# Side-chain swaps in a nanobody against a Deinococcus AIG2-like protein

The target is a gamma-glutamylcyclotransferase AIG2-like domain-containing protein from Deinococcus.

Target sequence: MMDLPAYVFVYGTLKPGYRNYPVALKAGPHDVVGRATLKGFTMFGLSPEFYPGITEGDGVIEGVVLKYHDMDTALPILDELEELHLDPPGYRRDVLTVHLEDGSLLDCIVYIYIRQSRLQQAGIYSIPTGVWQED

Starting nanobody, numbered sequentially along the chain: QVQLQESGGGLVQPGGSLRLSCAASGSTSPILLMGWYRQDPGKGRELVALILRSGGIIYAGSVKGRFTISRDNAKNTVYLEMSSLKPEDTAVYYCNALGLSDEGRFEDFWGQGTQVTVSS

Modelled complex:
């Protein structure tokens, strides 16, 4: 009964070449579909953790779409990294529409930051470009 | 860095059982998941079973119902109870951990491998 898409939109450390892409590889075989954007969200970073989160807002998030061959295997591993099971949880999963570079639309799993206790602490900085970079 | 030590492999007859153990040591950093892959000669490593830090468990379809993975968190040790073994289960079994490296990224760590041979 799980009607989740095979696609995940990654915008942070899970992007190909980024520091947690090994977790995306561990989650199983996948294709890199391409770059995409997600509208209606705002990106921020966390210091000193050095990873991003997104929450609803008026910005545009740039990321990459991965297509997993076996989402049933992939999803628990991705959830583990995103700390869905912790109290308080780190991220929630949602299914949102992203815009591919060719203009087409695609429904993707997206991880949305929800740890409110962390957001009330120091070390939150805005990323107005919506583009996470590790350099 | 995490170091992994496997034990428990060997030769068994079809229908037999074995218990593999893998102890993790040498790391103060979090381990996100541990488990087992296996490798036939001339092929890549294939997933057998994983246990996540949260307690979630993933099995390859070919072993589901016959193999059981478990973990002792106090000892950083995982176990693979293999039953109803078939000749097709013959492989080198590698313990695996996905853990946080000293450089702050998750990386795969591998044991040395232990041979399991299922033969009449």
């Amino acid at each position: 009964m799980m009607d989740l898409p095979a696609y995940v939109f990654v915008y942070g450390t899970l992007k190909p070449g980024y520091r947690n892409y090994p977790v995306a590889l561990k989650a199983g075989p996948h294709d890199v579909v391409g770059r995409a954007t997600l509208k209606g969200f705002t990106m921020f970073g966390l210091s000193p953790e050095f990873y991003p989160g997104i929450t609803e807002g008026d910005g545009v998030i740039e990321g990459v779409v991965l297509k997993y061959h076996d989402m049933d295997t992939a999803l628990p591993i991705l959830d583990e990294l995103e700390e869905l099971h912790l109290d308080p949880p780190g991220y929630r999963r949602d299914v949102l529409t992203v815009h591919l570079e060719d203009g087409s639309l695609l429904d993707c799993i997206v991880y949305i930051y929800i740890r409110q206790s962390r957001l009330q602490q120091a070390g939150i900085y805005s990323i107005p470009t919506g583009v996470w970079q590790e350099d | 860095q995490v170091q992994l030590q496997e034990s428990g492999g060997g030769l068994v007859q079809p229908g037999g059982s074995l218990r593999l153990s893998c102890a993790a040591s040498g790391s103060t950093s979090p381990i996100l998941l541990m488990g087992w892959y296996r490798q036939d000669p001339g092929k890549g490593r294939e997933l057998v079973a994983l246990i996540l830090r949260s307690g979630g468990i993933i099995y390859a379809g070919s072993v589901k119902g016959r193999f059981t993975i478990s973990r002792d968190n106090a000892k950083n040790t995982v176990y693979l109870e293999m039953s109803s073994l078939k000749p097709e289960d013959t492989a080198v079994y590698y313990c695996n951990a996905l853990g946080l490296s000293d450089e702050g990224r998750f990386e795969d760590f591998w044991g040395q491998g232990t041979q399991v041979t299922v033969s009449s």

All structures and changes in binding described here are computed predictions, not laboratory measurements.

## Trial 1: Leu33→Glu

According to the prediction, Leu33→Glu makes the binder far worse at holding the target. In the parent sequence, meaning the best design so far, Leu33 of CDR1 rests against the target's Lys26 and Ile77. With glutamate there, no reliable binding arrangement emerges. Although glutamate could pair with the lysine, the cost of burying a charge beside Ile77 probably outweighs that attraction. Leu33 stays.

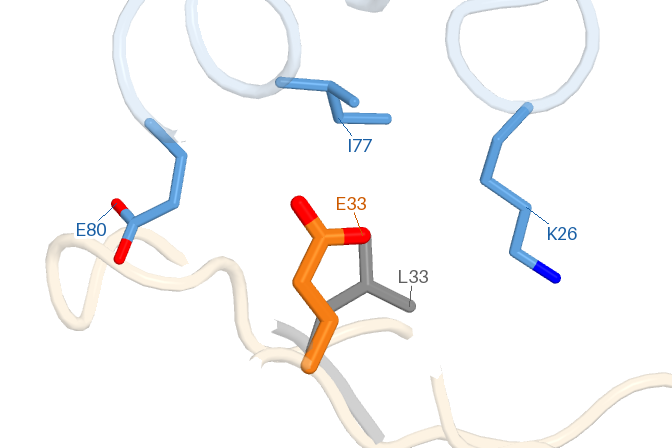
Leu33→Glu overlaid on the parent's pose, with the old side chain gray, the new one orange, and target Lys26, Ile77 and Glu80 blue. Each close-up shows one of several predicted models, with close polar atoms joined by dashes; the text goes by what most predictions agree on, which may be fewer bonds.

## Trial 2: Gly56→Lys

Gly56→Lys has essentially no predicted consequence for complex formation. Gly56 in CDR2 makes no lasting contact, whereas lysine reaches the target's Pro76, and the binder's Arg53 also settles against target Glu80. A flexible chain lying on a proline may bury too little surface to matter. The swap is not kept.

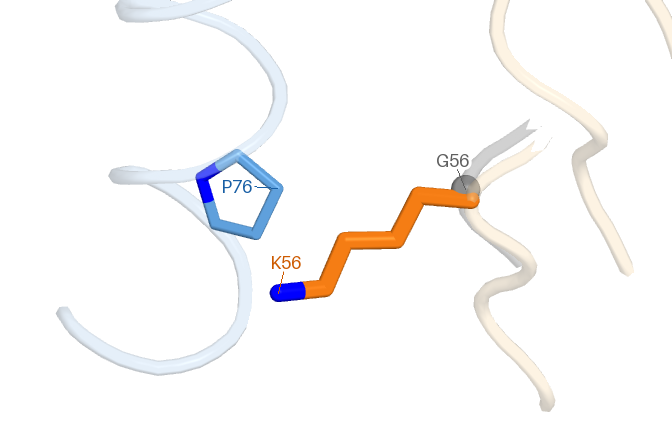
Gly56→Lys beside the target's Pro76.

## Trial 3: Leu32→Tyr, Leu50→Val, Leu52→Ile and Gly104→Asp

The expected effect of Leu32→Tyr, Leu50→Val, Leu52→Ile and Gly104→Asp is that binding gets much weaker. In the parent sequence, Leu32 of CDR1 nestles among target Val23, Glu80 and Leu81, and Leu52 of CDR2 meets target Pro76 and Glu80. Leu50 in CDR2 and Gly104 in CDR3 only graze the target, at Ile77 and Arg19 respectively.

The variant cannot be placed on the target with confidence. A buried tyrosine hydroxyl or the different branching of isoleucine could spoil the fit, but the four swaps cannot be judged separately. All are dropped.

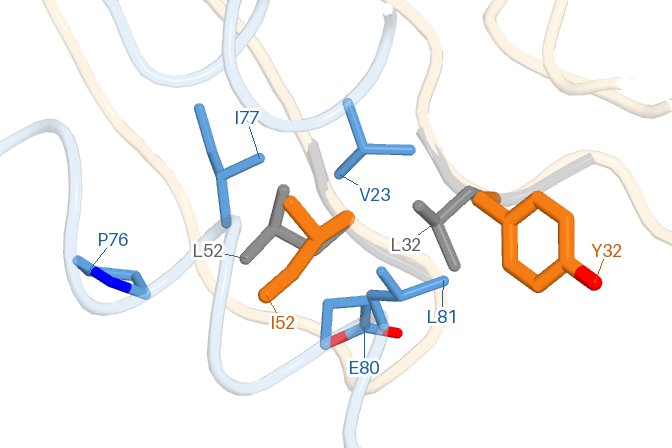
Leu52→Ile and Leu32→Tyr overlaid on the parent's pose, with target Val23, Pro76, Ile77, Glu80 and Leu81.

## Trial 4: Leu33→Ile, Gly104→Ser, Phe106→Leu and Asp108→Gly

If the binder undergoes Leu33→Ile, Gly104→Ser, Phe106→Leu and Asp108→Gly, its complex is predicted to form far less readily. In the parent's CDR3, Phe106 covers target Val23 and Leu81, and Asp108 forms a salt bridge with target Lys26. The swaps remove both the ring and the charge, while also reshaping position 33 and adding a side chain near target Arg19. No convincing complex remains, perhaps because several supports go at once. The parent sequence stands.

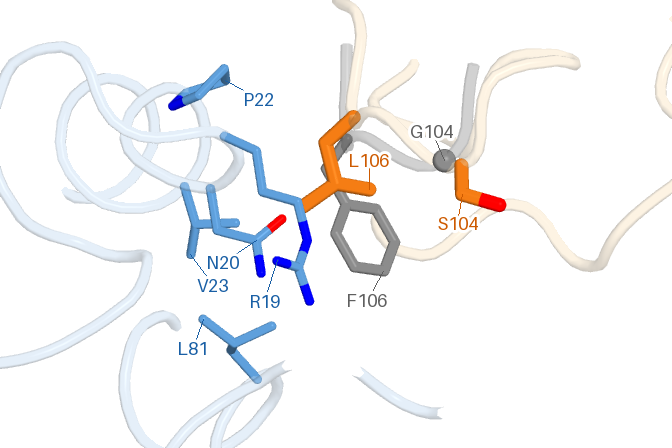
Phe106→Leu and Gly104→Ser with target Arg19, Asn20, Pro22, Val23 and Leu81.

## Trial 5: Leu33→Tyr, Arg53→Lys, Ser54→Leu and Arg105→Gln

The prediction is that Leu33→Tyr, Arg53→Lys, Ser54→Leu and Arg105→Gln leave the binder much less able to hold the target. In the parent's CDR2, Arg53 and Ser54 both make backbone hydrogen bonds to target Glu80. Arg53 adds a salt bridge to it, while Ser54 adds a side-chain hydrogen bond and touches target His85. Arg105 of CDR3 lies against target Arg19.

The variant has no dependable docking position. Leucine cannot replace the serine's hydroxyl, and tyrosine may crowd position 33, though neither effect is isolated. None of these swaps is retained.

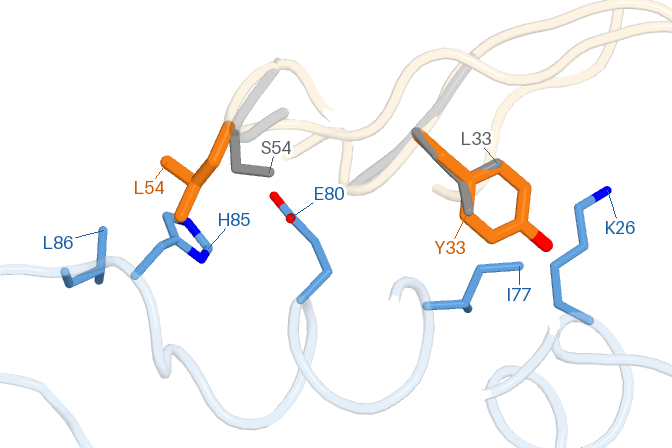
Ser54→Leu and Leu33→Tyr overlaid on the parent's pose, with target Lys26, Ile77, Glu80, His85 and Leu86.

## Trial 6: Leu32→Phe, Gly56→Lys, Asp102→Pro and Phe106→Trp

For Leu32→Phe, Gly56→Lys, Asp102→Pro and Phe106→Trp, the computed consequence is a gain in complex formation. Phe32 presents a broader surface to the same target residues, Val23, Glu80 and Leu81. Trp106 keeps the contact with target Val23, loses that with Leu81, and hydrogen-bonds to target Asn20, which a phenylalanine side chain is not equipped to do. Lys56 again reaches target Pro76, and position 102 in CDR3 has no stable contact before or after.

Elsewhere, binder Leu52 picks up target Ile77, and binder Ile58 picks up target Pro76. The binder's Arg53 loses its salt bridge, and its Arg105 leaves target Arg19. The larger aromatic side chains are a plausible source of the gain, since Lys56 alone makes little difference in trial 2, but this trial cannot divide the credit. All four swaps enter the parent sequence.

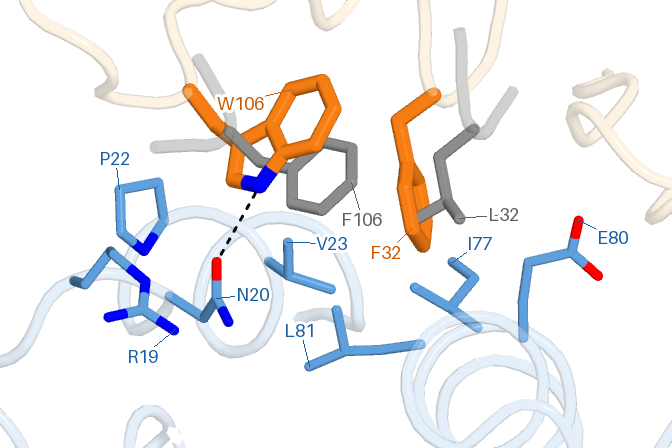
Phe106→Trp and Leu32→Phe among target residues including Asn20, Val23, Glu80 and Leu81.

## Trial 7: Leu52→Trp, Arg53→Phe, Ser54→His and Gly104→Trp

With Leu52→Trp, Arg53→Phe, Ser54→His and Gly104→Trp, binding is expected to get far weaker. The parent's Leu52 lies against target Ile77 and Glu80, its Arg53 and Ser54 hydrogen-bond to that glutamate, and its Gly104 skims target Arg19. The variant finds no well-defined place on the target. Three consecutive rings may be too bulky to fit around Glu80, although Trp104 could also contribute. The swaps are discarded.

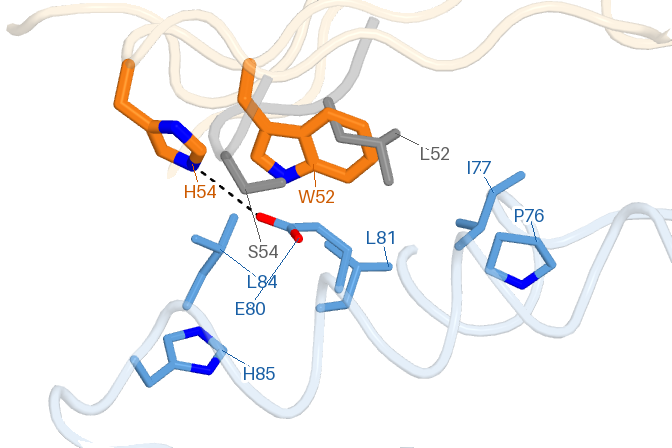
Leu52→Trp and Ser54→His with target residues including Pro76, Ile77, Glu80 and His85.

## Trial 8: Leu33→Asp

If the binder takes on Leu33→Asp, the modelled complex forms far less readily. Leu33 leans on target Lys26 in the parent sequence, while the aspartate variant yields no trustworthy arrangement. As in trial 1, an acid fails to replace leucine beside this lysine. Much of a lysine side chain is hydrocarbon, and position 33 appears to need a nonpolar surface to meet it. Leu33 is retained.

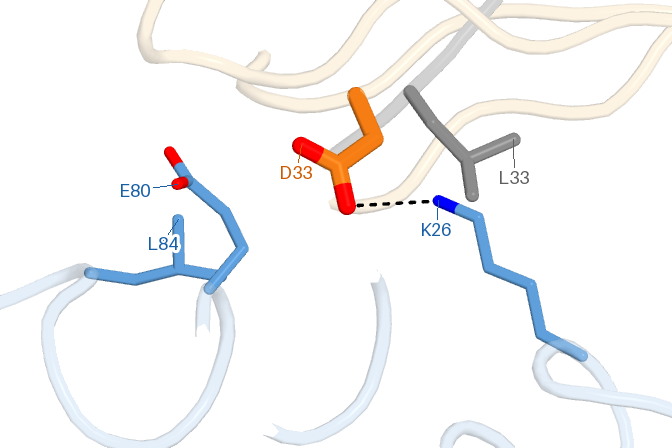
Leu33→Asp with target Lys26, Glu80 and Leu84.

## Trial 9: Gly104→Leu

According to the prediction, Gly104→Leu makes the binder no better or worse at holding the target. Leucine, like glycine, only brushes target Arg19. This CDR3 position seems to lie at the rim of the interface, where added hydrophobic bulk has little to cover. The parent sequence keeps Gly104.

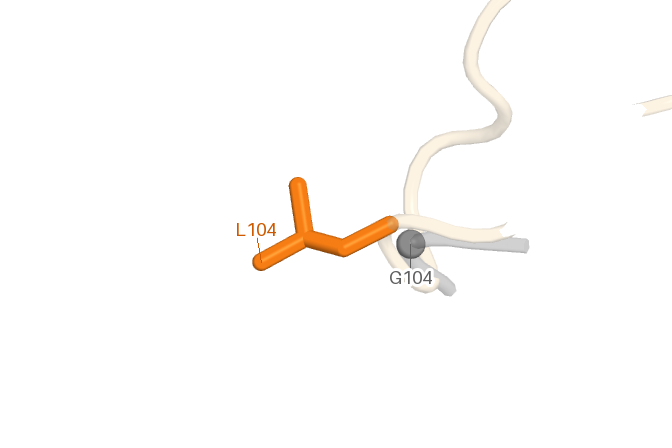
Gly104→Leu, with no target residue close enough to be drawn.

## Trial 10: Pro30→Asn

Pro30→Asn brings a predicted gain in complex formation. Neither residue at this CDR1 position keeps a contact with the target. Elsewhere, the binder's framework residue Tyr37 loses its hydrogen bond to target Lys26, and binder Leu98 parts from target Val23, so the contacts do not explain the result. Releasing proline's backbone constraint may let the loop settle more favorably, but that is conjecture. Asn30 joins the parent sequence.

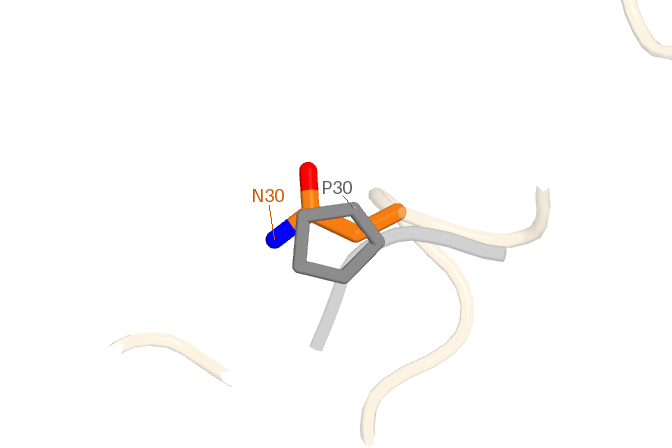
Pro30→Asn, with no target residue near enough to appear.

## Trial 11: Phe32→His, Leu33→Arg, Lys56→His and Leu98→Phe

The expected result of Phe32→His, Leu33→Arg, Lys56→His and Leu98→Phe is much weaker binding. In the parent sequence, Phe32 covers target Val23, Glu80 and Leu81, Lys56 touches target Pro76, and both Leu33 and CDR3's Leu98 press on target Lys26. The variant's placement is too uncertain to assign contacts. A polar ring on the hydrophobic patch and a positive charge beside Lys26 are both reasonable suspects. The parent sequence is unchanged.

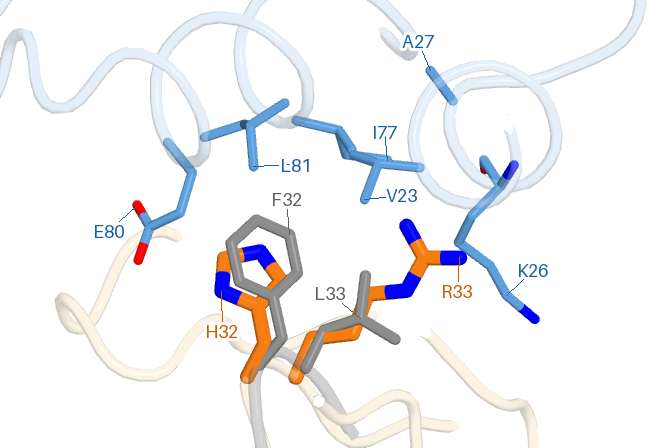
Phe32→His and Leu33→Arg overlaid on the parent's pose, with target residues including Val23, Lys26, Glu80 and Leu81.

## Trial 12: Leu52→Pro

After Leu52→Pro, the complex is predicted to form much less readily. Leucine spans target Pro76, Ile77 and Glu80, whereas proline reaches only Glu80. The binder's Ser54 and Ile58 also lose touch with target His85 and Thr73, respectively. New hydrogen bonds, from binder Tyr37 to target Lys26 and from the binder's Gly55 backbone to target Glu80, do not compensate. Proline probably covers too little of the helix and may also distort CDR2. Leu52 stays.

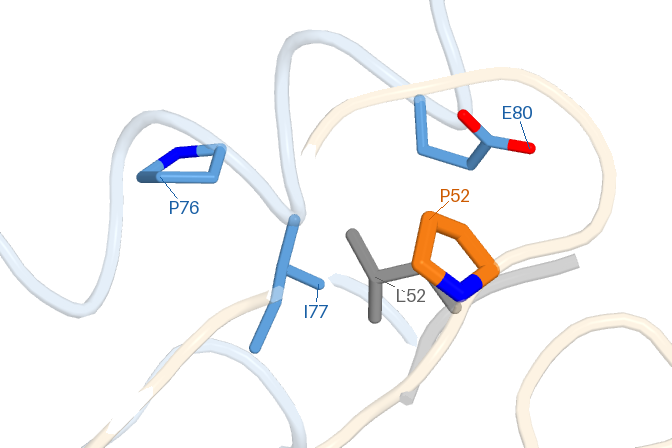
Leu52→Pro with target Pro76, Ile77 and Glu80.

## Trial 13: Ile58→Val

By the prediction, Ile58→Val leaves the binder about as good at holding the target. Ile58 of CDR2 contacts target Thr73, Pro76 and Ile77. Valine, one carbon smaller, keeps Thr73 and Pro76, which suggests that the reach to Ile77 is dispensable from this position. The swap is not carried forward.

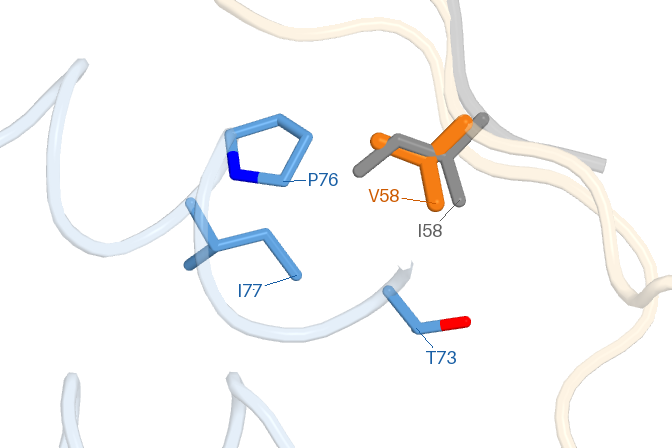
Ile58→Val with target Thr73, Pro76 and Ile77.

## Trial 14: Trp106→Lys

The computed consequence of Trp106→Lys is a large loss in complex formation. In the current parent sequence, Trp106 hydrogen-bonds to target Asn20 and lies across target Pro22, Val23 and Leu81. With lysine, no credible binding geometry is found. Lysine can donate hydrogen bonds, but it lacks the broad, flat face this patch seems to need, and the target's nearby Arg19 may repel it. Trp106 remains.

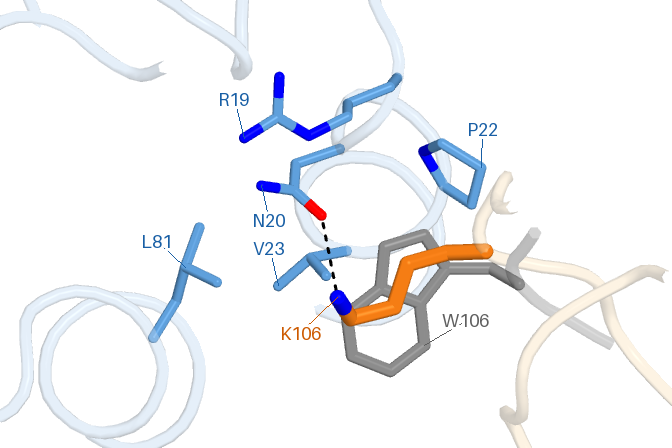
Trp106→Lys with target Arg19, Asn20, Pro22, Val23 and Leu81.

## Trial 15: Phe32→Leu

The expected effect of Phe32→Leu, which restores the starting residue, is that binding gets weaker. Leucine keeps target Glu80 and Leu81 but, in this background, misses Val23. Binder Ile58 loses target Thr73, and binder Trp106 loses target Pro22, while the binder's Leu33, Tyr37 and Arg105 regain their starting contacts with target Ile77, Lys26 and Arg19, respectively.

This reversal isolates one swap from trial 6 and indicates that Phe32 contributes in its own right, probably by filling the hydrophobic patch more fully. Phe32 is kept.

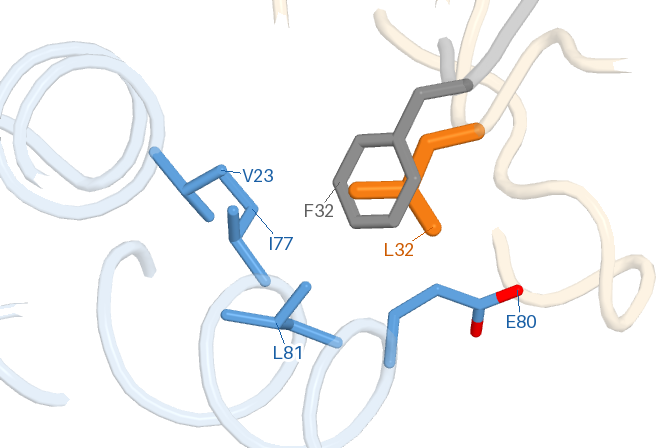
Phe32→Leu with target Val23, Ile77, Glu80 and Leu81.

## Trial 16: Leu98→Asp

If the binder undergoes Leu98→Asp, its complex is predicted to form far less readily. Aspartate replaces leucine's nonpolar contact with target Lys26 by a salt bridge. Meanwhile binder Phe32 leaves target Val23 and Leu81, binder Leu52 leaves target Ile77, and the binder's Phe32 and Arg53 now touch target Leu84. The new ion pair apparently comes with a shift away from the hydrophobic patch that costs more than it returns. Leu98 stays.

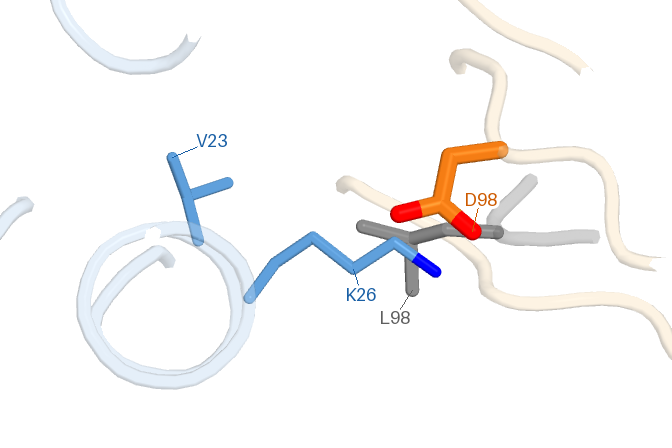
Leu98→Asp with target Val23 and Lys26.

## The design with Pro30→Asn, Leu32→Phe, Gly56→Lys, Asp102→Pro and Phe106→Trp

The best design combines the swaps of trials 6 and 10. It is predicted to bind far better than the starting nanobody, and its interface is modelled with confidence.

Final sequence: QVQLQESGGGLVQPGGSLRLSCAASGSTSNIFLMGWYRQDPGKGRELVALILRSGKIIYAGSVKGRFTISRDNAKNTVYLEMSSLKPEDTAVYYCNALGLSPEGRWEDFWGQGTQVTVSS

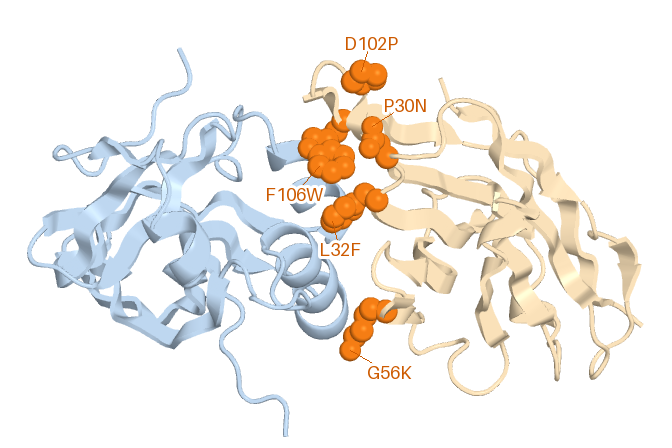
The whole final complex, with the target pale blue, the binder pale orange, and side chains that differ from the start as orange spheres.

## What this target wants from a binder

The predictions favor large aromatic side chains over the target's Val23 and Leu81: phenylalanine at binder position 32, and at 106 a tryptophan, which also hydrogen-bonds to target Asn20. Along target Pro76 and Ile77, they favor leucine at binder position 52 and accept isoleucine or valine at 58. Target Glu80 is held by the backbone of binder residues 53 and 54 and by the small, polar side chain of Ser54. Bulky replacements there fare poorly, although they are tested only in groups.

Target Lys26 appears best served by leucines at binder positions 33 and 98, with the binder's Asn96 and Asp108 supplying a hydrogen bond and a salt bridge. Away from the main contacts, asparagine is favored over proline at binder position 30, while lysine at 56 or leucine at 104 makes little difference alone.

The predictions argue against acids at binder positions 33 and 98, proline at 52 and lysine at 106. On this surface, they favor preserving hydrophobic packing over trading it for a new salt bridge or hydrogen bond.